User: Much of this site on an Alteromonadales glutaredoxin is polar: glutamines, charged side chains and backbone groups, with a few aromatic and aliphatic residues among them. How can an antibody Fv make covering such a surface worth the water it displaces?

Target: MKLIRFLLGKLILLANAVFKPKKISRSLDAQQQIDKATAALTLFQYPACPFCVKVRRQMYRQQLNIRLENAKQANVAATLTEQGGKLQVPCLRIEQGGQEQWLYESGDIIKYLQQHYA

Starting Fv: VH: EVQLVQSGAELKKPGESLKISCKASGYNFSFGYIVWVRQMPGEGLEWMGSILVLIDTIRYSLSFEGRVTFSVDKSTTTAYLQWSSLKVSDSAIYYCARRSLRPGSPSKLDPWGQGTLVTVSS VL: DIVMTQSPSSLSASVGDRVTITCRASQSIDNYLNWYQQKPGKAPKVLIYAASNLQSGIPSRFSGSGSGSHFTLTISSLQPEDFATYYCQESDSSYPITFGQGTKVEIK

Here is the predicted structure of the unmutated complex.
């Protein structure tokens, strides 16, 4: 039973990696502007978390080079808990003008990315 | 200074519509939540729902879903609470508050608006 | 939904008394609990956030403690301006938000 679930998990991850979603393309200059605009974003995530994968797939569709932080690391987990208020992933930190918005929930994160960086 | 200023008291009859406002200033209105709280005469505080302003996502309390409508106008930094048909049981004080996700408390409600008294009587 | 239960629902006390108000959550909420004070005709204001952190501008006679499902607000020496209604509020998630039913502190 445990071996079967492990193998199914590996098969699912392999299938997800192979069947990447369609991505947009941009000119070099347009991509540089998007990369500058997204420099203030950080995604706190676990690499193998399904909800985190969902968000990273959306970032791939939109060609967003957003910083990823692995919340399995103690210092990252501490930052997420103390500054975001809860140890929960995925979480997007949005910094602007000395202010921060912390978005928990993959659906809210995806909605934000679609609305602001299409 | 961060402030929430609500519209004035309302005296209404059952069946009338009403839209009350909560004007925000002193912060980036798109960041954080606007929260609506009802206080019935002589009673405690009751969460009605919240608006995540950045993405226009609304969560209603089960008690209020279908009974009220929340909205925001980002250009005037104003949140609205709205009834299509008031009942006598809607007589209460209604507060708006900002929910901040700053370090130490992701759900701290600070500041609060001054409250809007709504009186519904025949 | 989380149910927040305050105790007592009301109390009478004299200036200088030590006052203790408790709040119980129906499930663990770690330290995600806030305390508010409301005076008649006024909006609530935050006293304590994240169970034990004193809000800026609040006198040090107010303190909060607890974690998990049992929380306490303490006023070490009650002052005339402290006669009010006090509410706890869980802050564990973006939704729902739940308040305790309130504790009215009256002049003895």
């Amino acid at each position: 039973m445990k071996l079967i679930r492990f193998l199914l998990g590996k098969l699912i991850l392999l299938a997800n990696a192979v069947f990447k979603p369609k991505k947009i393309s941009r000119s070099l200059d347009a991509q540089q502007q998007i990369d500058k605009a997204t420099a203030a974003l950080t995604l706190f995530q676990y690499p193998a978390c399904p909800f985190c994968v969902k968000v990273r797939r959306q970032m791939y569709r939109q060609q967003l080079n957003i910083r990823l932080e692995n919340a399995k690391q103690a210092n990252v987990a501490a930052t997420l808990t103390e500054q975001g208020g809860k140890l929960q992933v995925p979480c997007l930190r949005i910094e602007q003008g000395g202010q921060e918005q912390w978005l928990y929930e993959s659906g809210d994160i995806i909605k934000y990315l679609q609305q602001h960086y299409a | 200074e961060v402030q929430l200023v609500q519209s004035g008291a309302e005296l209404k009859k059952p069946g009338e519509s009403l839209k009350i406002s909560c004007k925000a200033s002193g912060y980036n209105f798109s960041f954080g939540y606007i929260v609506w709280v009802r206080q019935m005469p002589g009673e405690g505080l009751e969460w009605m729902g919240s608006i995540l302003v950045l993405i226009d996502t609304i969560r209603y309390s089960l008690s209020f879903e279908g009974r009220v409508t929340f909205s925001v106008d980002k250009s005037t930094t104003t949140a609205y609470l709205q009834w299509s048909s008031l009942k006598v049981s809607d007589s209460a004080i209604y507060y708006c508050a900002r929910r901040s996700l700053r370090p130490g408390s992701p759900s701290k409600l600070d500041p609060w608006g001054q409250g809007t008294l709504v009186t519904v009587s025949s | 939904d989380i149910v927040m239960t305050q105790s007592p629902s009301s109390l009478s006390a004299s200036v200088g008394d030590r006052v203790t108000i408790t709040c119980r959550a129906s499930q663990s909420i770690d330290n995600y609990l806030n305390w508010y004070q409301q005076k008649p005709g006024k909006a609530p204001k935050v006293l304590i956030y994240a169970a034990s952190n004193l809000q800026s501008g609040i006198p040090s006679r107010f303190s909060g403690s607890g974690s998990g499902s049992h929380f306490t607000l303490t006023i070490s020496s009650l002052q005339p301006e402290d006669f009010a209604t006090y509410y706890c509020q869980e802050s564990d998630s973006s939704y729902p938000i739940t308040f305790g039913q309130g504790t009215k502190v009256e002049i003895k």

Reply: In general, by replacing lost hydrogen bonds to water and fitting closely against nonpolar patches. All structures and binding effects here come from prediction, not laboratory measurement. Numbering is sequential along each chain; binder residues carry VH or VL, and all others are the target's. The baseline is the best design so far.

User: Would VH Phe31Leu with VH Pro106Asp disrupt binding?

Reply: Yes, severely, in the prediction. In the starting design, VH Phe31 in CDR-H1 lies against Gln96, Gln99, Glu100 and Gln101, while VH Pro106 in CDR-H3 touches Gly85. The variant has no reliable pose. Losing the broad ring or adding a charge could each be responsible.

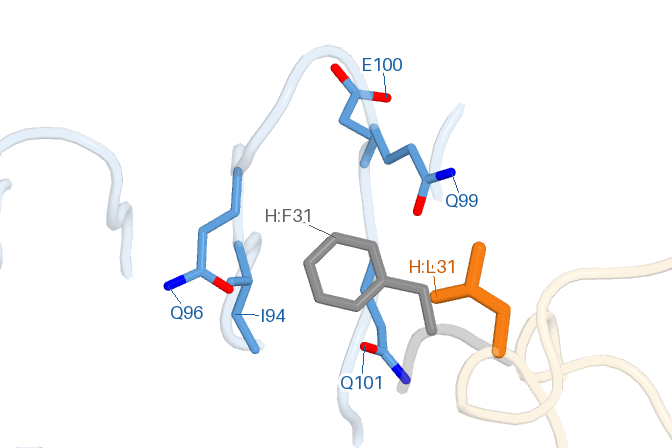
VH Phe31Leu near Gln96 and Gln99 to Gln101, with the old side chain gray, the new one orange and target residues blue. These views use one predicted model apiece and draw its polar contacts as dashes; a bond that most other predictions lack is treated as absent in the text.

User: How does VH Tyr27Arg with VL Tyr95Ser compare with the baseline?

Reply: Its predicted affinity falls far short, and it cannot be placed with confidence. VH Tyr27 only grazes Gln99, and VL Tyr95 only grazes Asp108, so contacts don't explain this. The rings may support their own loops.

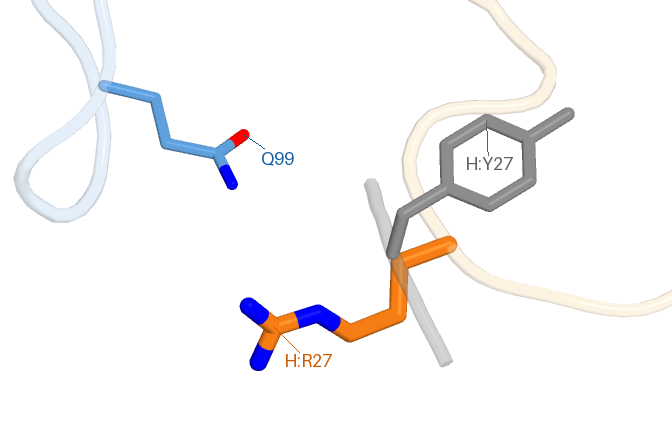
VH Tyr27Arg near Gln99.

User: Is VH Leu101Ala neutral for binding?

Reply: No, it's predicted to be beneficial, and it becomes the baseline. The CDR-H3 leucine hardly reaches Gln83, Gln101 and Trp102. Alanine sits against Gln101 and hydrogen-bonds to it through the main chain, also pairing backbone to backbone with Trp102. The smaller side chain probably lets the loop approach this strand, although VH Pro106 leaves Gly85.

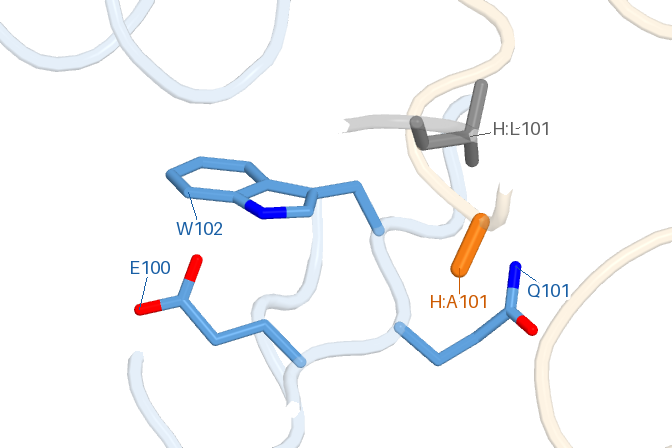
VH Leu101Ala beside Glu100, Gln101 and Trp102.

User: Would VH Asp56Tyr with VL Tyr95Phe hurt binding?

Reply: No, likely no real effect, so the baseline stays. Either residue at VH 56 only brushes Lys111. VL Tyr95 now touches and hydrogen-bonds to Asp108, whereas phenylalanine, lacking the hydroxyl, makes no lasting contact. VL Tyr32 also loses its bond to the Gly85 backbone. Both bonds seem dispensable, unless the VH mutation compensates.

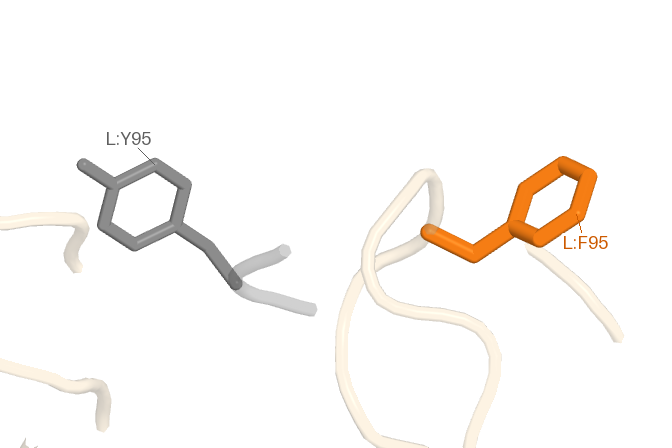
VL Tyr95Phe, with the old binder laid onto the new pose and no target residue close enough to draw.

User: Would VH Gly32Ser disrupt binding?

Reply: Yes, it's modelled as far worse, with no dependable pose. The backbone of VH Gly32 hydrogen-bonds to Gln101. Even a small side chain may crowd that approach, or the loop may need a conformation that only glycine adopts easily.

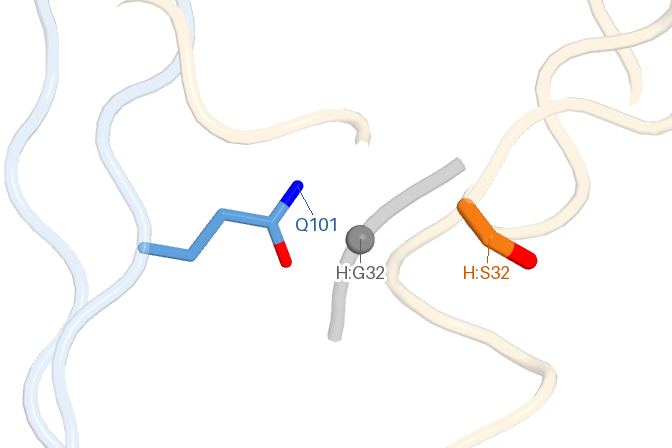
VH Gly32Ser beside Gln101.

User: How does VH Ala101Leu with VH Arg102Ser compare?

Reply: It falls short of the baseline's predicted affinity. Restoring leucine removes the bonds to Gln101 and Trp102. VH Arg102 lies on Trp102 and bonds to the Gln83 backbone, while serine just skims Gln83. VH Pro103 gains contact with Gln83, but VL Tyr32 loses its Gly85 bond. The earlier alanine result suggests leucine accounts for some of the decline.

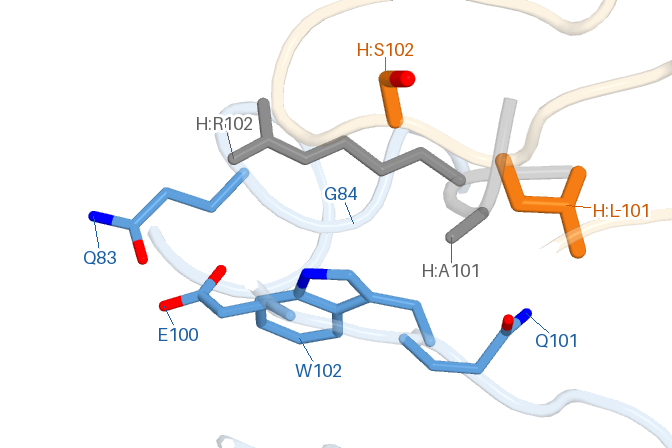
VH Ala101Leu and VH Arg102Ser near Gln83, Gln101 and Trp102.

User: Is VH Pro103Tyr a neutral mutation?

Reply: Yes, about neutral in the prediction, and it isn't kept. Proline rests on Trp102. Tyrosine instead meets Lys86 and Tyr104, hydrogen-bonds to Lys86 and pairs its backbone with that of Gly84. Meanwhile, the salt bridge from VH Arg59 to Asp108 disappears, which may cancel the gains.

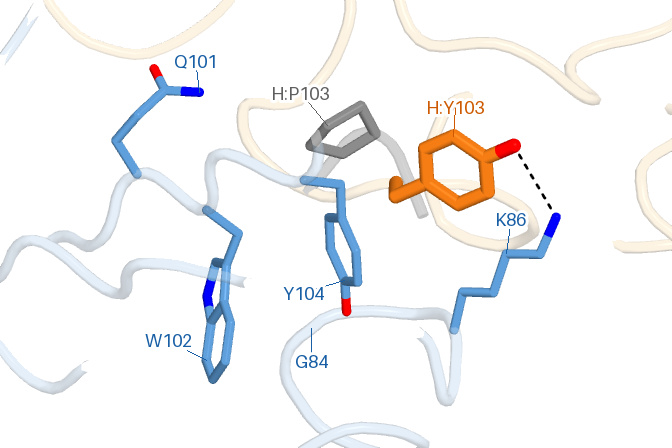
VH Pro103Tyr near Gly84, Lys86, Trp102 and Tyr104.

User: Would VH Ile55Asn hurt how the Fv sticks?

Reply: Yes, it's predicted to hurt badly, leaving no credible pose. This CDR-H2 isoleucine nestles against Asp108, Lys111, Tyr112 and Gln115 on a helix, with its backbone bonding to Lys111 and Gln115. Those polar residues also present carbon surfaces, which isoleucine probably covers better than a water-loving amide can.

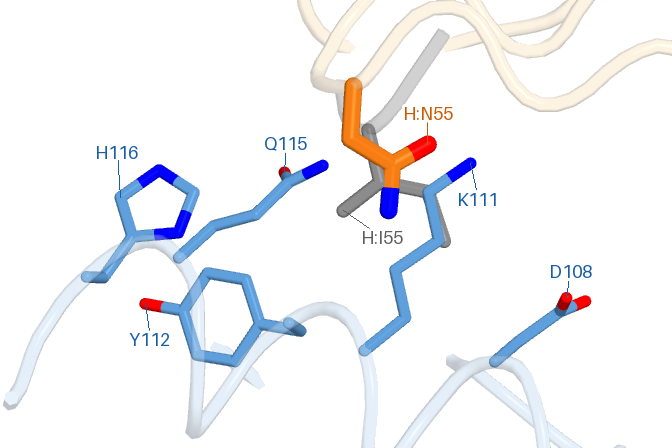
VH Ile55Asn laid onto the earlier design's pose, near Asp108, Lys111, Tyr112 and Gln115.

User: Would VH Gly32Ser with VH Thr57Val disrupt binding?

Reply: Yes, predicted binding drops sharply and the pose is uncertain. Valine lacks the hydroxyl through which VH Thr57 bonds to Lys111. But VH Gly32Ser, beside Gln101, does comparable damage alone, so the cost of valine is unknown.

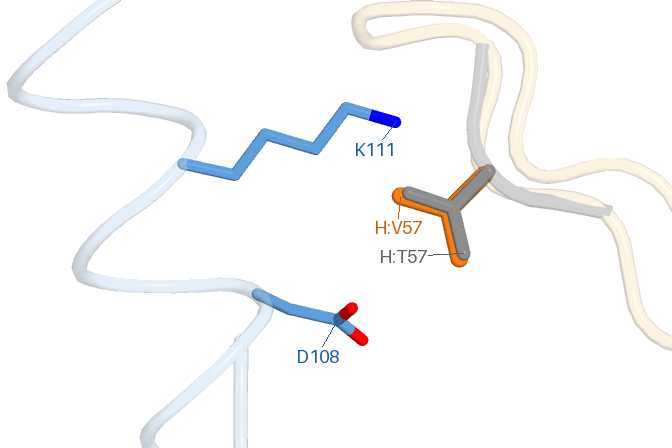
VH Thr57Val laid onto the earlier design's pose, near Asp108 and Lys111.

User: Where does VH Arg102Glu stand against the baseline?

Reply: Far below it in computed affinity, without a trustworthy pose. Glutamate cannot donate arginine's hydrogen bond to the Gln83 backbone and offers less surface to Trp102. Nearby Glu100 may also repel it, which would fit the milder loss in the serine-containing design.

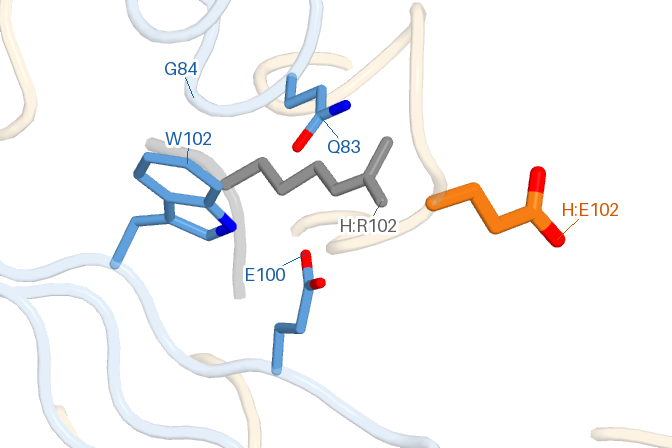
VH Arg102Glu laid onto the earlier design's pose, near Gln83, Glu100 and Trp102.

User: Is VH Asn28His with VL Tyr32Gln neutral?

Reply: No, it's predicted to be detrimental. Histidine makes fuller contact with Gln99 than asparagine does in this baseline. In CDR-L1, however, glutamine keeps neither the tyrosine's Gly85 backbone bond nor its contact with Lys86. Losing a ring against the lysine is a plausible cause, though neither mutation is isolated.

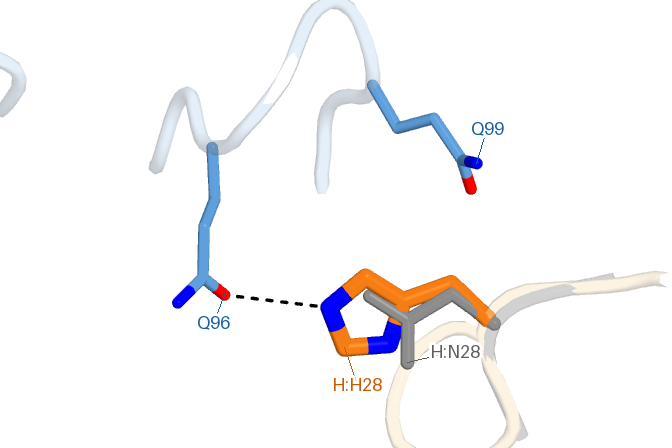
VH Asn28His near Gln96 and Gln99.

User: Would VH Ile55Pro hurt binding?

Reply: Yes, it's expected to hurt greatly, and no convincing pose emerges. Proline is nonpolar, but it restricts the backbone and reaches less far, probably disturbing the fit along Asp108, Lys111, Tyr112 and Gln115. Together with asparagine, this suggests that both shape and hydrophobicity matter.

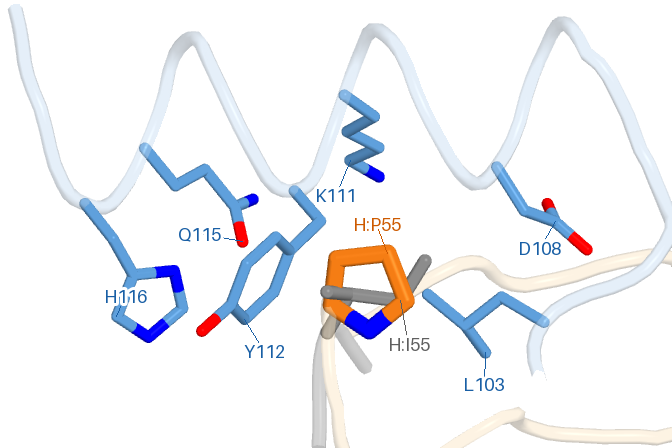
VH Ile55Pro near Asp108, Lys111, Tyr112 and Gln115.

User: Would VH Leu54Ile with VH Ser105Met disrupt binding?

Reply: No, the pair enhances predicted binding and joins the baseline. Isoleucine keeps leucine's contacts with Gln101 and Tyr112. Methionine lies across Gly84 and Gly85, which serine scarcely reaches; glycines leave backbone exposed for a long, flexible side chain to cover. VH Phe31 also gains Ile94, while VL Tyr32 loses its Gly85 bond. The benefit can't be assigned to either mutation alone.

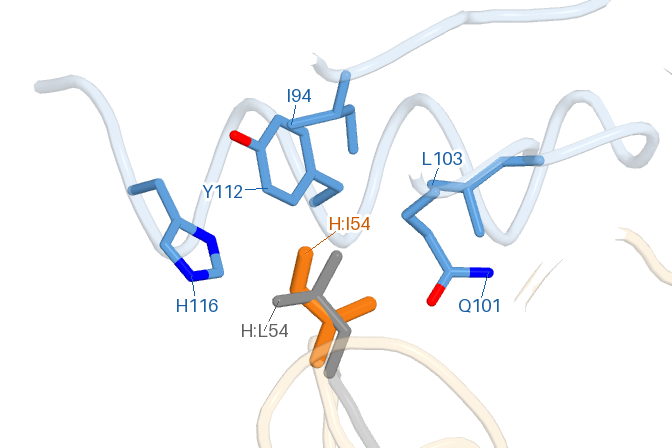
VH Leu54Ile near Gln101, Leu103 and Tyr112.

User: How does VH Ile54Phe with VH Arg102Val compare?

Reply: It's predicted to fall far short, with no settled pose. Phenylalanine may be too bulky for isoleucine's place by Gln101 and Tyr112. Valine cannot reproduce arginine's Gln83 bond or the salt bridge it now makes with Glu100, and has less reach toward Trp102. Either mutation could be responsible.

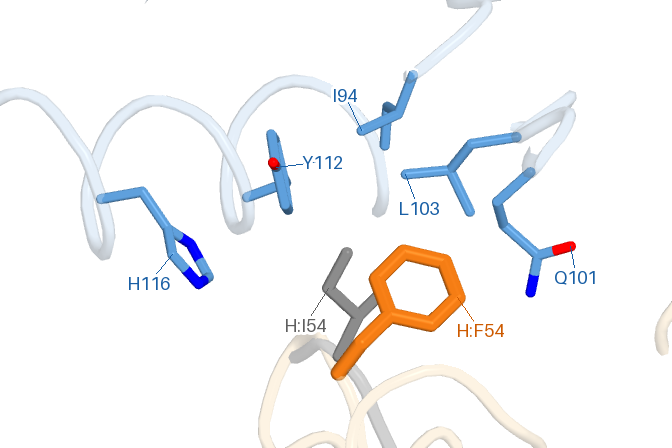
VH Ile54Phe near Gln101, Leu103 and Tyr112.

User: Is VH Pro103Gly with VH Pro106Arg neutral?

Reply: No, it's computed to be beneficial, and both carry forward. Glycine trades proline's Trp102 contact for a backbone bond with Gly84. VH Pro106 has no persistent partner, whereas arginine bonds to the Glu82 backbone and lies along Gln83 and Gly85.

VH Met105 shifts from Gly84 to Thr81 and pairs its backbone with Gly85, and VH Leu52 gains Asp108. VH Ile54 leaves Gln101, and VH Ala101 loses its bond to that residue. Removing both prolines plausibly frees CDR-H3 to follow the target's backbone, though the two contributions aren't separable.

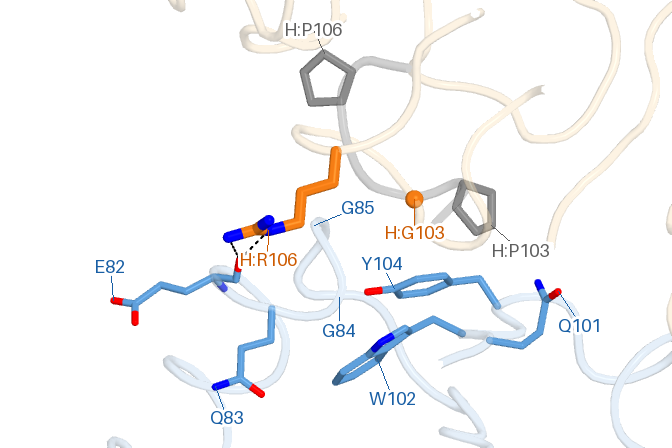
VH Pro103Gly and VH Pro106Arg near Glu82 to Gly85 and Trp102.

User: Would VH Phe31Tyr with VH Arg102Ser hurt binding?

Reply: Yes, it's predicted to hurt, so the baseline stands. Tyrosine keeps Gln99 and Glu100 but loses Gln96 and Gln101, perhaps because its hydroxyl shifts the ring. Serine gives up the Gln83 bond and Glu100 salt bridge, and only brushes Trp102. VH Asn28 also loses its backbone bond to Gln99. Either mutation may contribute.

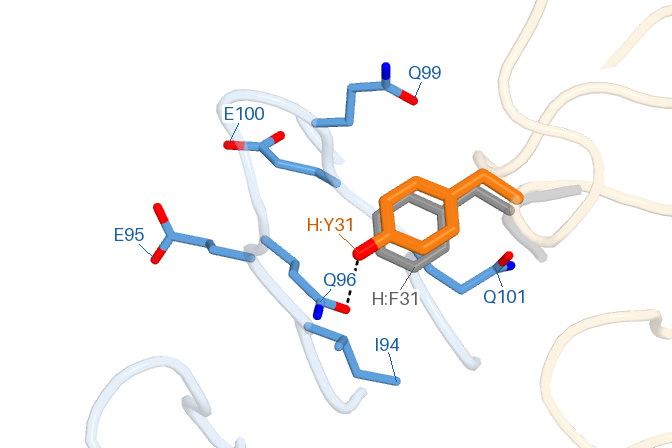
VH Phe31Tyr near Gln96 and Gln99 to Gln101.

User: Which design is best overall, and what does this target want?

Reply: The best carries VH Leu54Ile, Leu101Ala, Pro103Gly, Ser105Met and Pro106Arg, with VL unchanged. It is predicted to bind far better than the start, through a confidently modelled interface.

Final Fv: VH: EVQLVQSGAELKKPGESLKISCKASGYNFSFGYIVWVRQMPGEGLEWMGSILVIIDTIRYSLSFEGRVTFSVDKSTTTAYLQWSSLKVSDSAIYYCARRSARGGMRSKLDPWGQGTLVTVSS VL: DIVMTQSPSSLSASVGDRVTITCRASQSIDNYLNWYQQKPGKAPKVLIYAASNLQSGIPSRFSGSGSGSHFTLTISSLQPEDFATYYCQESDSSYPITFGQGTKVEIK

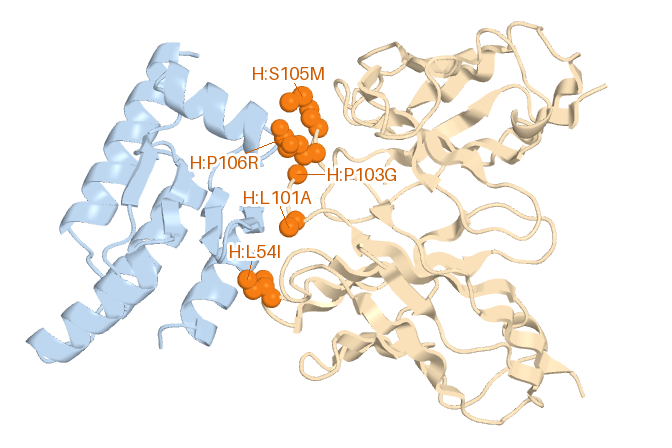
The final complex, with the target pale blue, the binder pale orange and side chains that differ from the start as orange spheres.

The predictions favor close backbone contact along the Gln99 to Trp102 strand. That means glycine at VH 32, small alanine at VH 101, and arginine at VH 102 to reach Gln83, Glu100 and Trp102. Phenylalanine at VH 31 covers the strand, though its replacements appear only in pairs.

On the helix, they favor branched, nonpolar isoleucine at VH 55, with VH Leu52 and VH Ile54 alongside, while VH Thr57 and VH Arg59 meet Lys111 and Asp108. Around Thr81 to Gly85, they favor glycine at VH 103, methionine at VH 105 and arginine at VH 106, supported as combinations. VL Tyr32 and VL Asp92 hold Lys86, and VL Ser94 bonds to Glu105.

They argue against serine at VH 32, asparagine or proline at VH 55, leucine at VH 101 and glutamate at VH 102. Every design that replaces VH Arg102 has weaker predicted binding.